# Reading a nanobody interface on a RelE/ParE family toxin

Target, a RelE/ParE family toxin from Streptomyces: MTGWEFEYDGHALASWSALPAEQRLHLDGIAARLVAAAEVKYPDDPEYGDPGVSALLQVAETPWVVSYQLHRPRRRVYIVQILGPSA

Binder, the starting nanobody: DVQLQASGGGSVQAGGSLRLSCVASQNISSFIVMGWYRQVPGSQRERVALIFDGLLIYAGSVEGRFTISRDNAKNSIYLQMNNLKPEDSAVYYCRARGTRAYWGQGTQVTVSS

The predicted pose of the binder on its target:
């Protein structure tokens, strides 16, 4: 079984890469909690006919707003946008 | 790099008990989720028990018989397995996730009828 992981996509990766290390660690912590929640919520593959890809979702943890998408077949949380004081 | 060392597997008769241990090479207070999975040859690993933010989560097939716990001072998690059944026979793996996920090496549990 492949475990759940997170990935920053191209735009979010660029934003993340431009941040100081402490802010990158904070965002990685947010992402890891999203992954842990997805792992708990979705232990199984999606049902036949369901692509298992969520709408765009958001979480806010001051000072950040993180936009992400759940991809159940790949077991990935894709971070697609990061908004905050330096982003 | 984090290393997880699982132990406590063995052979028991049905109805017996075993206690699995998983010791981490560094402080486990930083992990978000820790738990146990098991695998029978030819099948995918299946979730057995997790600790997530203080919640204890069990597969339906083991609920009431297995208890997961953690001891931060010993950098360890445990799986107490009571009333074991032949279908519990598997290789048991511990897993821990902080920013990254880590797997322990497996420990074999064999339950004979």

Toxins of this family are normally held in check by a partner antitoxin. All structures and outcomes here are computed, not measured, so real binding remains unknown. Numbering runs sequentially along each chain.

The nanobody sits on a target helix lined with small, greasy residues (Ala32, Val35, Ala36, Ala37, Val40) and edged by the acid Glu39. Beside it lie target Trp4, Glu5 and Phe6, with Asp28 nearby. Binder Ile32 (CDR1) and Phe52 and Ile57 (CDR2) cover the helix, while Arg95 and Arg97 (CDR3) meet the acids.

Each mutant below is built from the working design, the best so far. When changes come together, only their joint effect is known.

## p.Arg97His and p.Arg100Gln

What happens when two CDR3 arginines become histidine and glutamine?

Result: the modelled interaction gets weaker, and the working design stays. Arg97 forms a salt bridge with target Glu5, hydrogen-bonds to the backbone of target Trp4 and packs against target Val35. Arg100 has no steady contact. Neither new side chain is placed reliably. Histidine's weaker positive charge probably suits Glu5 less well.

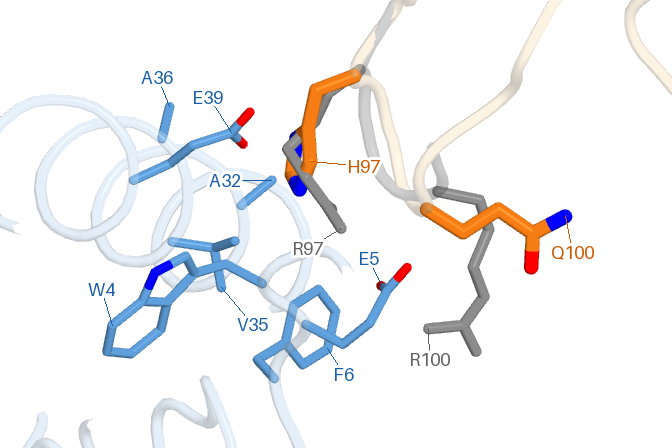
Binder p.Arg97His and p.Arg100Gln, laid onto the earlier pose, with old side chains gray, new ones orange and target residues including Trp4, Glu5 and Glu39 blue. Each close-up shows one of several predicted models, with close polar atoms joined by dashes; a bond that most other predictions lack is treated as absent in the text.

## p.Leu50Val and p.Arg100Leu

Does it matter if CDR2 loses a little bulk at 50 while CDR3 loses a charge at 100?

Result: predicted affinity is essentially unchanged, and the working design stays. Leu50 only grazes target Val40, and Arg100 touches nothing steadily. The mutant's own contacts cannot be read with confidence, but there was probably little to lose at either position.

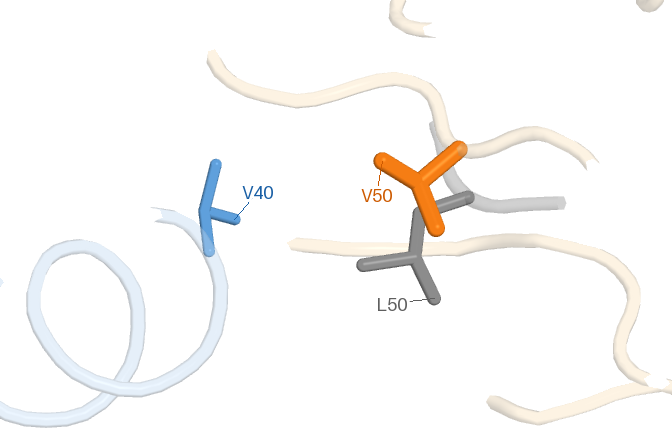
Binder p.Leu50Val beside target Val40.

## p.Phe52Leu and p.Arg97Lys

Can leucine stand in for a CDR2 phenylalanine, and lysine for a CDR3 arginine?

Result: predicted affinity decreases, so neither change is kept. Phe52 lies across target Ala36, Ala37 and Val40; Arg97 holds Glu5, Trp4 and Val35 as before. The replacements have no dependable pose. Both are conservative, yet leucine lacks the aromatic ring and lysine has fewer hydrogen-bonding groups, which may explain the loss.

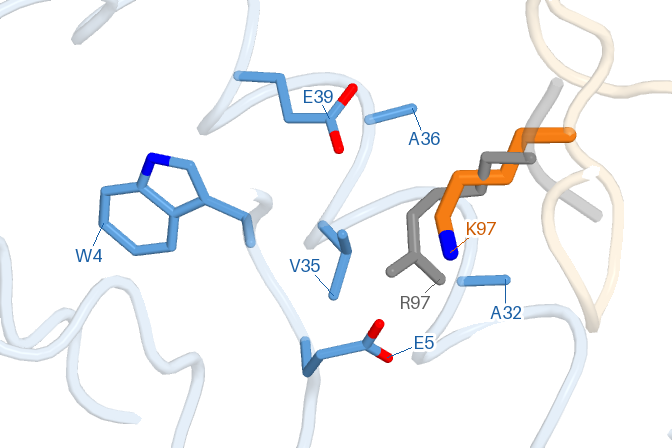
Binder p.Arg97Lys near target Trp4, Glu5, Val35 and Glu39.

## p.Ile32Leu, p.Arg97Tyr and p.Thr99Trp

What if CDR1 swaps one greasy residue for another while CDR3 gains two aromatic rings?

Result: the modelled interaction gets weaker, and the working design stays. Ile32 packs against target Ala32, Arg33 and Ala36, and Thr99 against target Phe6 and Asp28. None of the three new side chains is confidently positioned. One likely cost is the charge of Arg97, which tyrosine cannot supply to Glu5.

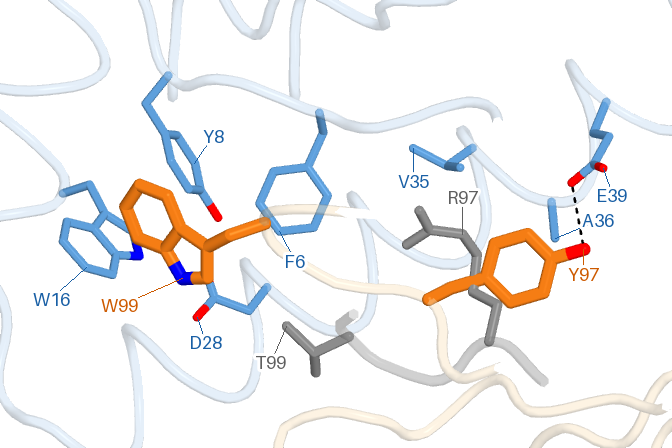
Binder p.Arg97Tyr and p.Thr99Trp near target Phe6, Asp28, Val35 and Glu39.

## p.Ile32Gln, p.Leu50Val and p.Arg97Trp

How does the interface respond to a polar residue in CDR1, a smaller one in CDR2 and a large ring in CDR3?

Result: this mutant is also predicted to bind less well, and nothing is carried forward. Ile32 gives up a greasy side chain that met Ala32 and Ala36, and Arg97 gives up its salt bridge to Glu5. The new contacts are unresolved. Tryptophan has bulk but no charge, a plausible reason for the drop.

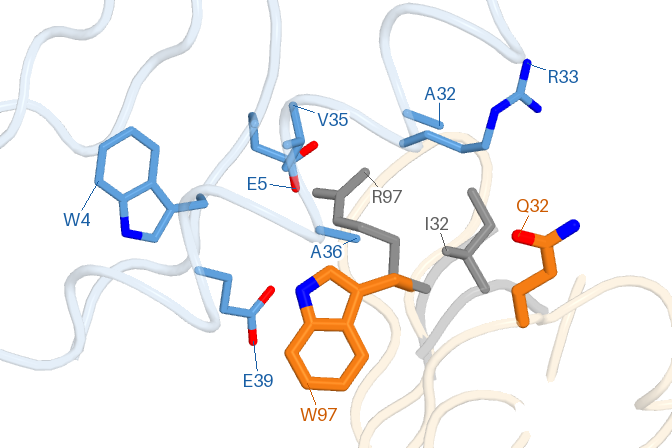
Binder p.Arg97Trp and p.Ile32Gln, laid onto the earlier pose, near target Glu5, Ala32, Arg33 and Ala36.

## p.Phe52Ser and p.Gly98Phe

Suppose an aromatic ring leaves CDR2 and another appears in CDR3. Does the balance hold?

Result: predicted affinity decreases, and the working design stays. Phe52 covers Ala36, Ala37 and Val40 on the target helix, whereas Gly98 merely brushes target Ala32. Neither replacement can be placed with confidence. Small, polar serine probably leaves the greasy helix face poorly covered.

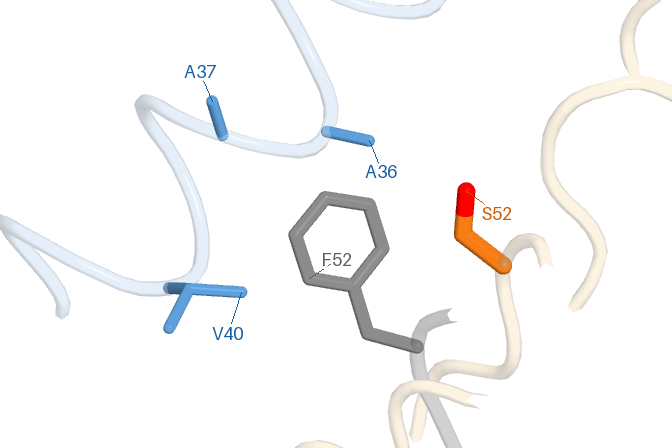
Binder p.Phe52Ser near target Ala36, Ala37 and Val40.

## p.Thr99Ser and p.Arg100Lys

What do two modest CDR3 changes do, one trimming a side chain and one keeping its charge?

Result: the modelled interaction gets weaker, and the changes are dropped. Thr99 packs against target Phe6 and Asp28, while Arg100 has no steady partner. The mutant's contacts are uncertain. Serine is smaller than threonine, so it may pack less well.

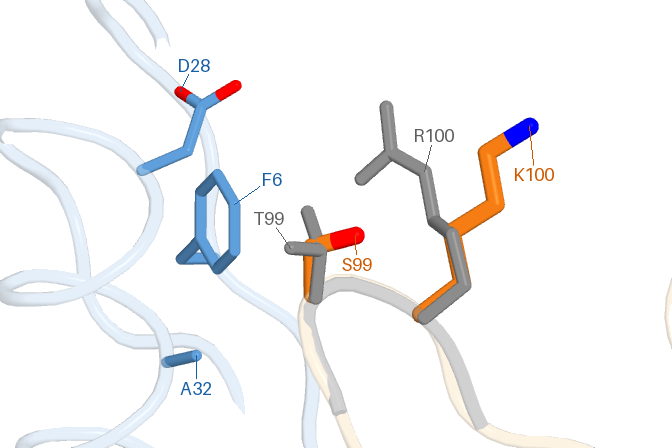
Binder p.Thr99Ser and p.Arg100Lys near target Phe6, Asp28 and Ala32.

## p.Val33Leu and p.Thr99Val

What if CDR1 gains a slightly longer greasy side chain and CDR3 trades a hydroxyl for a methyl?

Result: predicted affinity increases greatly, and this mutant becomes the working design. Val33 had only skimmed target Ala36 and Glu39; Leu33 packs against both. Val99 keeps Asp28 but loses Phe6 in this model. Elsewhere, binder Gln44 gains a hydrogen bond to target Arg75, and Arg95 packs on Glu39. Leucine's extra reach may help, though the two changes are not separated.

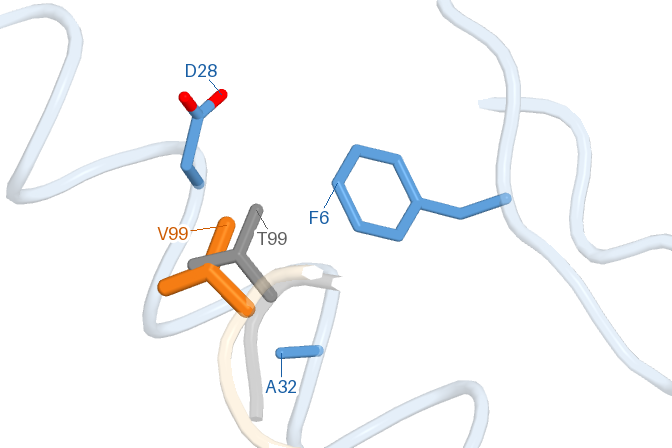
Binder p.Thr99Val near target Phe6, Asp28 and Ala32.

## p.Phe52Ile and p.Arg97Leu

Can the new working design accept branched, greasy residues at 52 and 97?

Result: the modelled interaction gets much weaker, and the working design stays. Phe52 now packs on Ala36 and Val40, and Arg97 joins its Glu5 salt bridge to contacts with Trp4, Val35 and Ala36. Neither replacement has a trustworthy position. Leucine cannot answer Glu5's charge, a likely part of the loss.

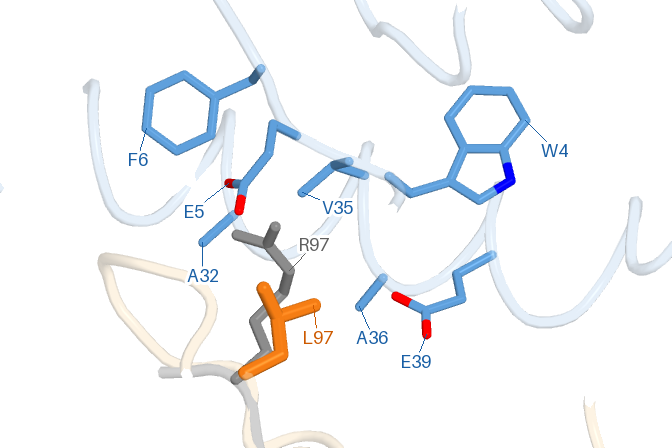
Binder p.Arg97Leu, laid onto the earlier pose, near target Trp4, Glu5, Val35 and Ala36.

## p.Arg95Ser and p.Gly98Arg

What happens if one CDR3 arginine disappears and another arrives three residues later?

Result: predicted affinity decreases, and the changes are not kept. Arg95 forms a salt bridge with target Glu39 and hydrogen-bonds to the Trp4 backbone; Ser95 holds nothing steadily. Arg98 still only grazes Ala32. Gln44 also loses Arg75, and Arg97 loses its packing on Glu5 and Ala36. Short, uncharged serine probably cannot replace Arg95.

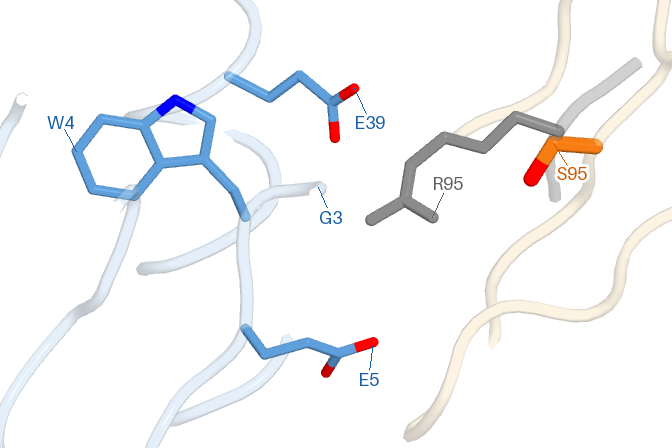
Binder p.Arg95Ser near target Gly3, Trp4, Glu5 and Glu39.

## p.Phe52Asp and p.Arg95Trp

How does the site take an acid in CDR2 and a bulky ring in place of a CDR3 arginine?

Result: there is a large predicted loss of affinity, and the working design stays. Phe52 had covered Ala36 and Val40, and Arg95 had paired with Glu39. The mutant's pose is too uncertain to show new contacts. A charged aspartate is a poor match for a greasy surface, which may contribute.

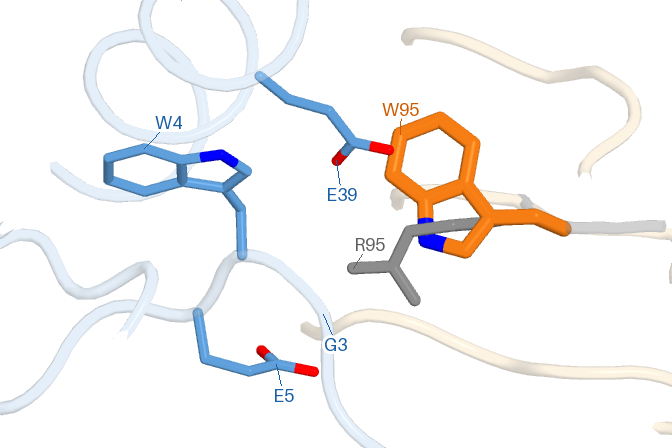
Binder p.Arg95Trp, laid onto the earlier pose, near target Gly3, Trp4, Glu5 and Glu39.

## p.Ile32Gln and p.Ile57Tyr

What if both isoleucines facing the helix become more polar?

Result: the modelled interaction gets weaker, so both isoleucines remain. Gln32 still packs on target Arg33 but loses Ala32, while Tyr57 keeps its contact with Val40. Glutamine's polarity probably suits the alanine less well.

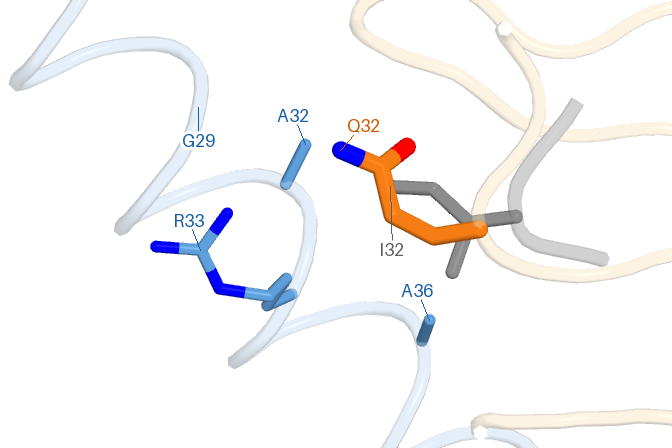
Binder p.Ile32Gln near target Gly29, Ala32, Arg33 and Ala36.

## p.Leu50Phe, p.Phe52Val and p.Arg95Gly

Can CDR2 move its aromatic ring from 52 to 50 while CDR3 gives up a side chain at 95?

Result: predicted affinity falls sharply, and the working design stays. Phe52's cover on Ala36 and Val40 and Arg95's grip on Glu39 and Trp4 are both at stake, and no replacement is reliably placed. Glycine has no side chain to meet Glu39, a probable contributor.

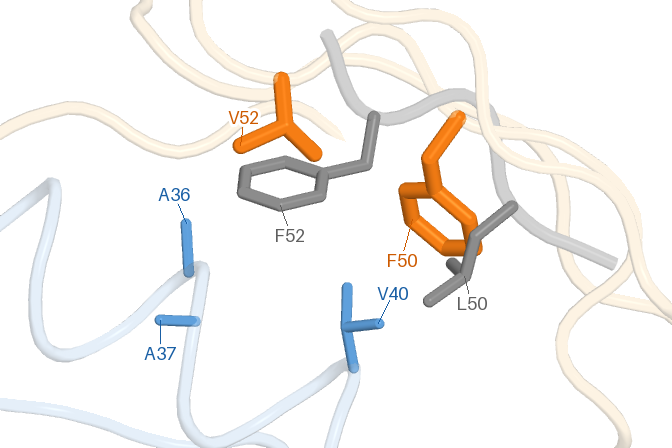
Binder p.Phe52Val and p.Leu50Phe near target Ala36, Ala37 and Val40.

## p.Ser30Asn, p.Gly98Arg and p.Arg100His

What do an amide in CDR1, an arginine at 98 and a histidine at 100 do together?

Result: predicted affinity increases, and this mutant becomes the working design. His100 hydrogen-bonds to target Glu5 and packs on Glu5 and Phe6, where Arg100 had no steady contact. Asn30 touches nothing steadily, and Arg98 only grazes Ala32. Arg97 adds a salt bridge to Glu39 while losing some packing, and the Ala101 backbone hydrogen-bonds to Glu5. Histidine, both polar and aromatic, plausibly suits this acid and ring.

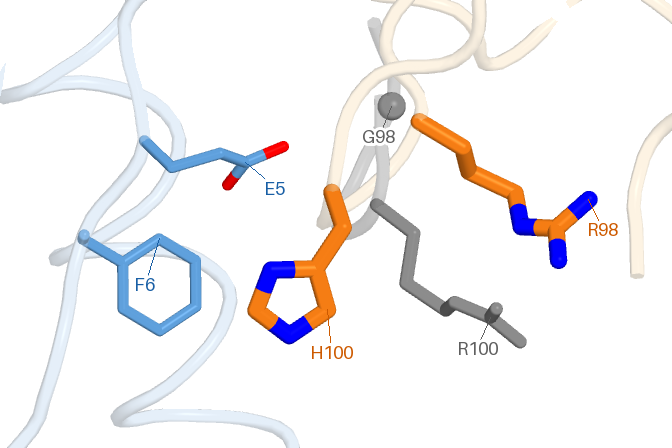
Binder p.Arg100His and p.Gly98Arg near target Glu5 and Phe6.

## p.Ile57Phe and p.His100Met

Is a ring at 57 a fair exchange for the one at 100?

Result: the modelled interaction is about as strong as before, and the working design stays. Phe57 still packs on Val40, and Leu50 now joins it. Met100 keeps its packing on Glu5 and Phe6 but loses the hydrogen bond. Added greasy contact may offset that loss.

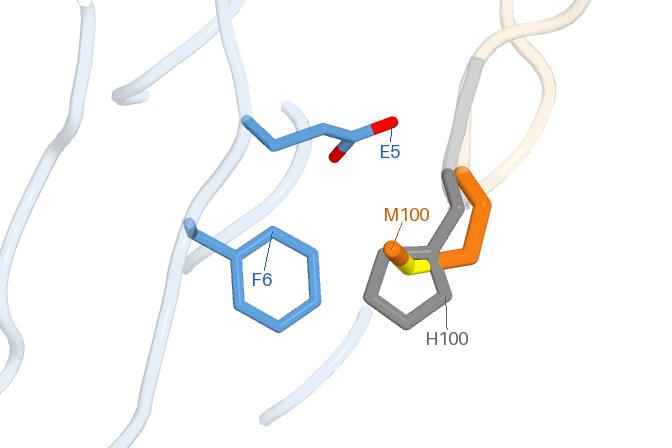
Binder p.His100Met near target Glu5 and Phe6.

## p.Leu33Phe and p.Arg95His

What if CDR1 takes a ring at 33 and CDR3 swaps arginine for histidine at 95?

Result: predicted affinity drops steeply, and neither change is kept. Phe33 retains the contacts with Ala36 and Glu39. His95 keeps only a hydrogen bond to Glu39, losing the salt bridge, the Trp4 backbone and Gly3. Histidine's weaker charge is a likely factor.

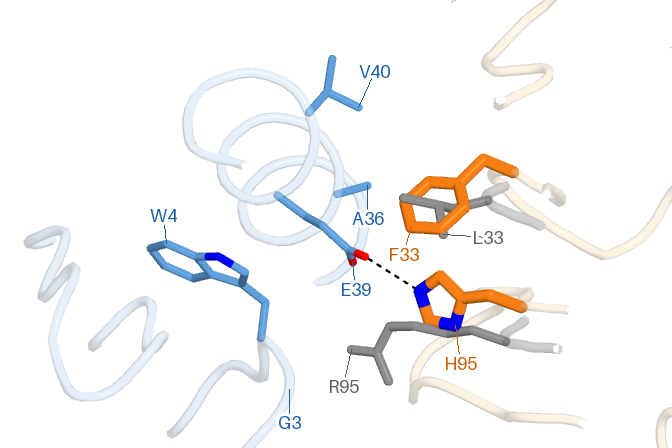
Binder p.Leu33Phe and p.Arg95His near target Gly3, Trp4, Ala36 and Glu39.

## p.Ile32Phe, p.Ile57Arg and p.Arg95Leu

What if a ring enters CDR1 and the charge moves from CDR3 to CDR2?

Result: the modelled interaction becomes far weaker, and the working design stays. Ile32 and Ile57 lose their established places on the helix, Arg95 its salt bridge with Glu39. New contacts remain unclear. Charged arginine probably fits greasy Val40 poorly, and leucine cannot pair with Glu39.

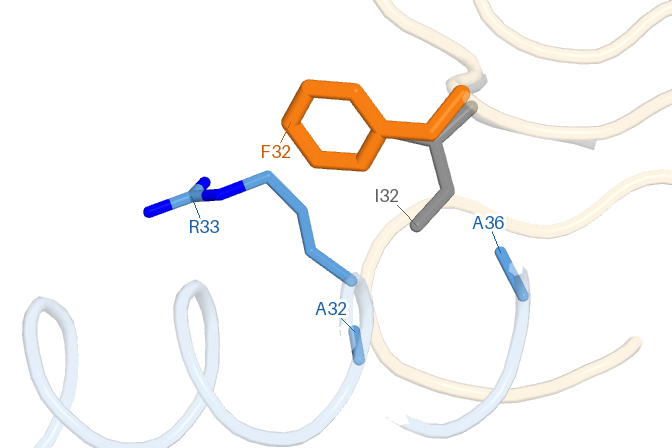
Binder p.Ile32Phe near target Ala32, Arg33 and Ala36.

## p.Ile57Trp and p.Arg95Tyr

Can two large aromatic residues replace an isoleucine in CDR2 and an arginine in CDR3?

Result: a large decrease in predicted affinity follows, and the working design stays. Ile57 had packed on Val40, and Arg95 had held Glu39, Trp4 and Gly3. Neither newcomer settles into a dependable position. Tyrosine lacks the positive charge that Glu39 had faced, a likely part of the cost.

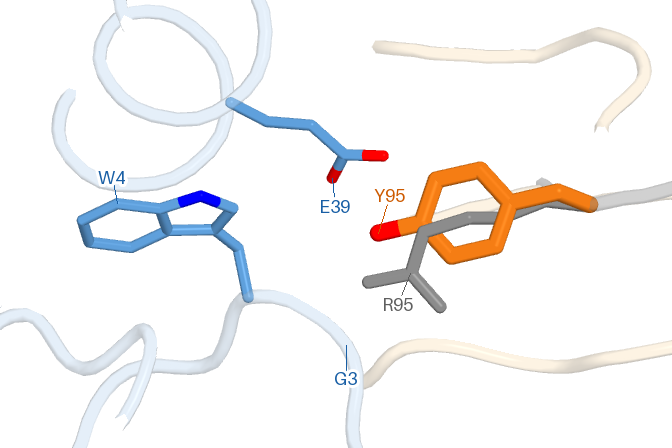
Binder p.Arg95Tyr, laid onto the earlier pose, near target Gly3, Trp4 and Glu39.

## The final design

The best design carries p.Ser30Asn, p.Val33Leu, p.Gly98Arg, p.Thr99Val and p.Arg100His. Its predicted affinity is far higher than the start's, though confidence in the modelled interface is only moderate.

Final binder: DVQLQASGGGSVQAGGSLRLSCVASQNISNFILMGWYRQVPGSQRERVALIFDGLLIYAGSVEGRFTISRDNAKNSIYLQMNNLKPEDSAVYYCRARRVHAYWGQGTQVTVSS

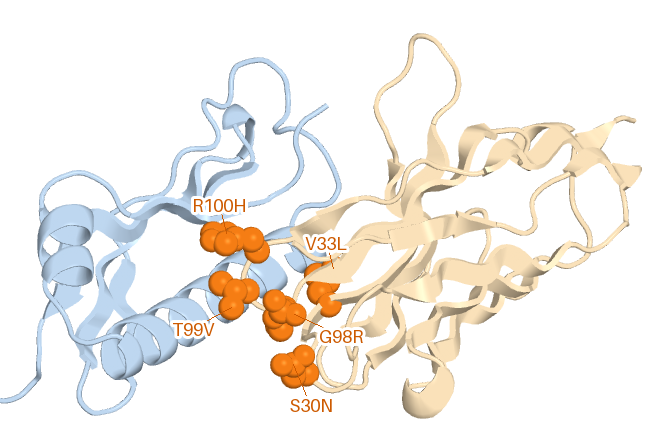
The whole final complex, with the target pale blue, the binder pale orange and the side chains that differ from the start as orange spheres.

## What this target wants from a binder

The predictions favor arginine at 95 and 97, facing target Glu39 and Glu5. Every mutant that replaces either one is weaker. Lysine at 97 kept the charge and still came out weaker, but Phe52 changed with it, so the cause is open.

Against the helix, they favor isoleucine at 32 and phenylalanine at 52; all mutants altering these are weaker, always with other changes present. Leucine at 33 came with the largest gain. Position 57 seems to accept phenylalanine, while arginine, tyrosine and tryptophan appear only in weaker mutants.

In CDR3, valine at 99 and histidine at 100 arrived with gains, and methionine at 100 held level alongside phenylalanine at 57. Arginine at 98 appears in both a weaker and a stronger mutant, so it teaches little alone.

What to avoid, on these predictions, is giving up positive charge opposite the acids, or placing polar or charged side chains against the greasy helix.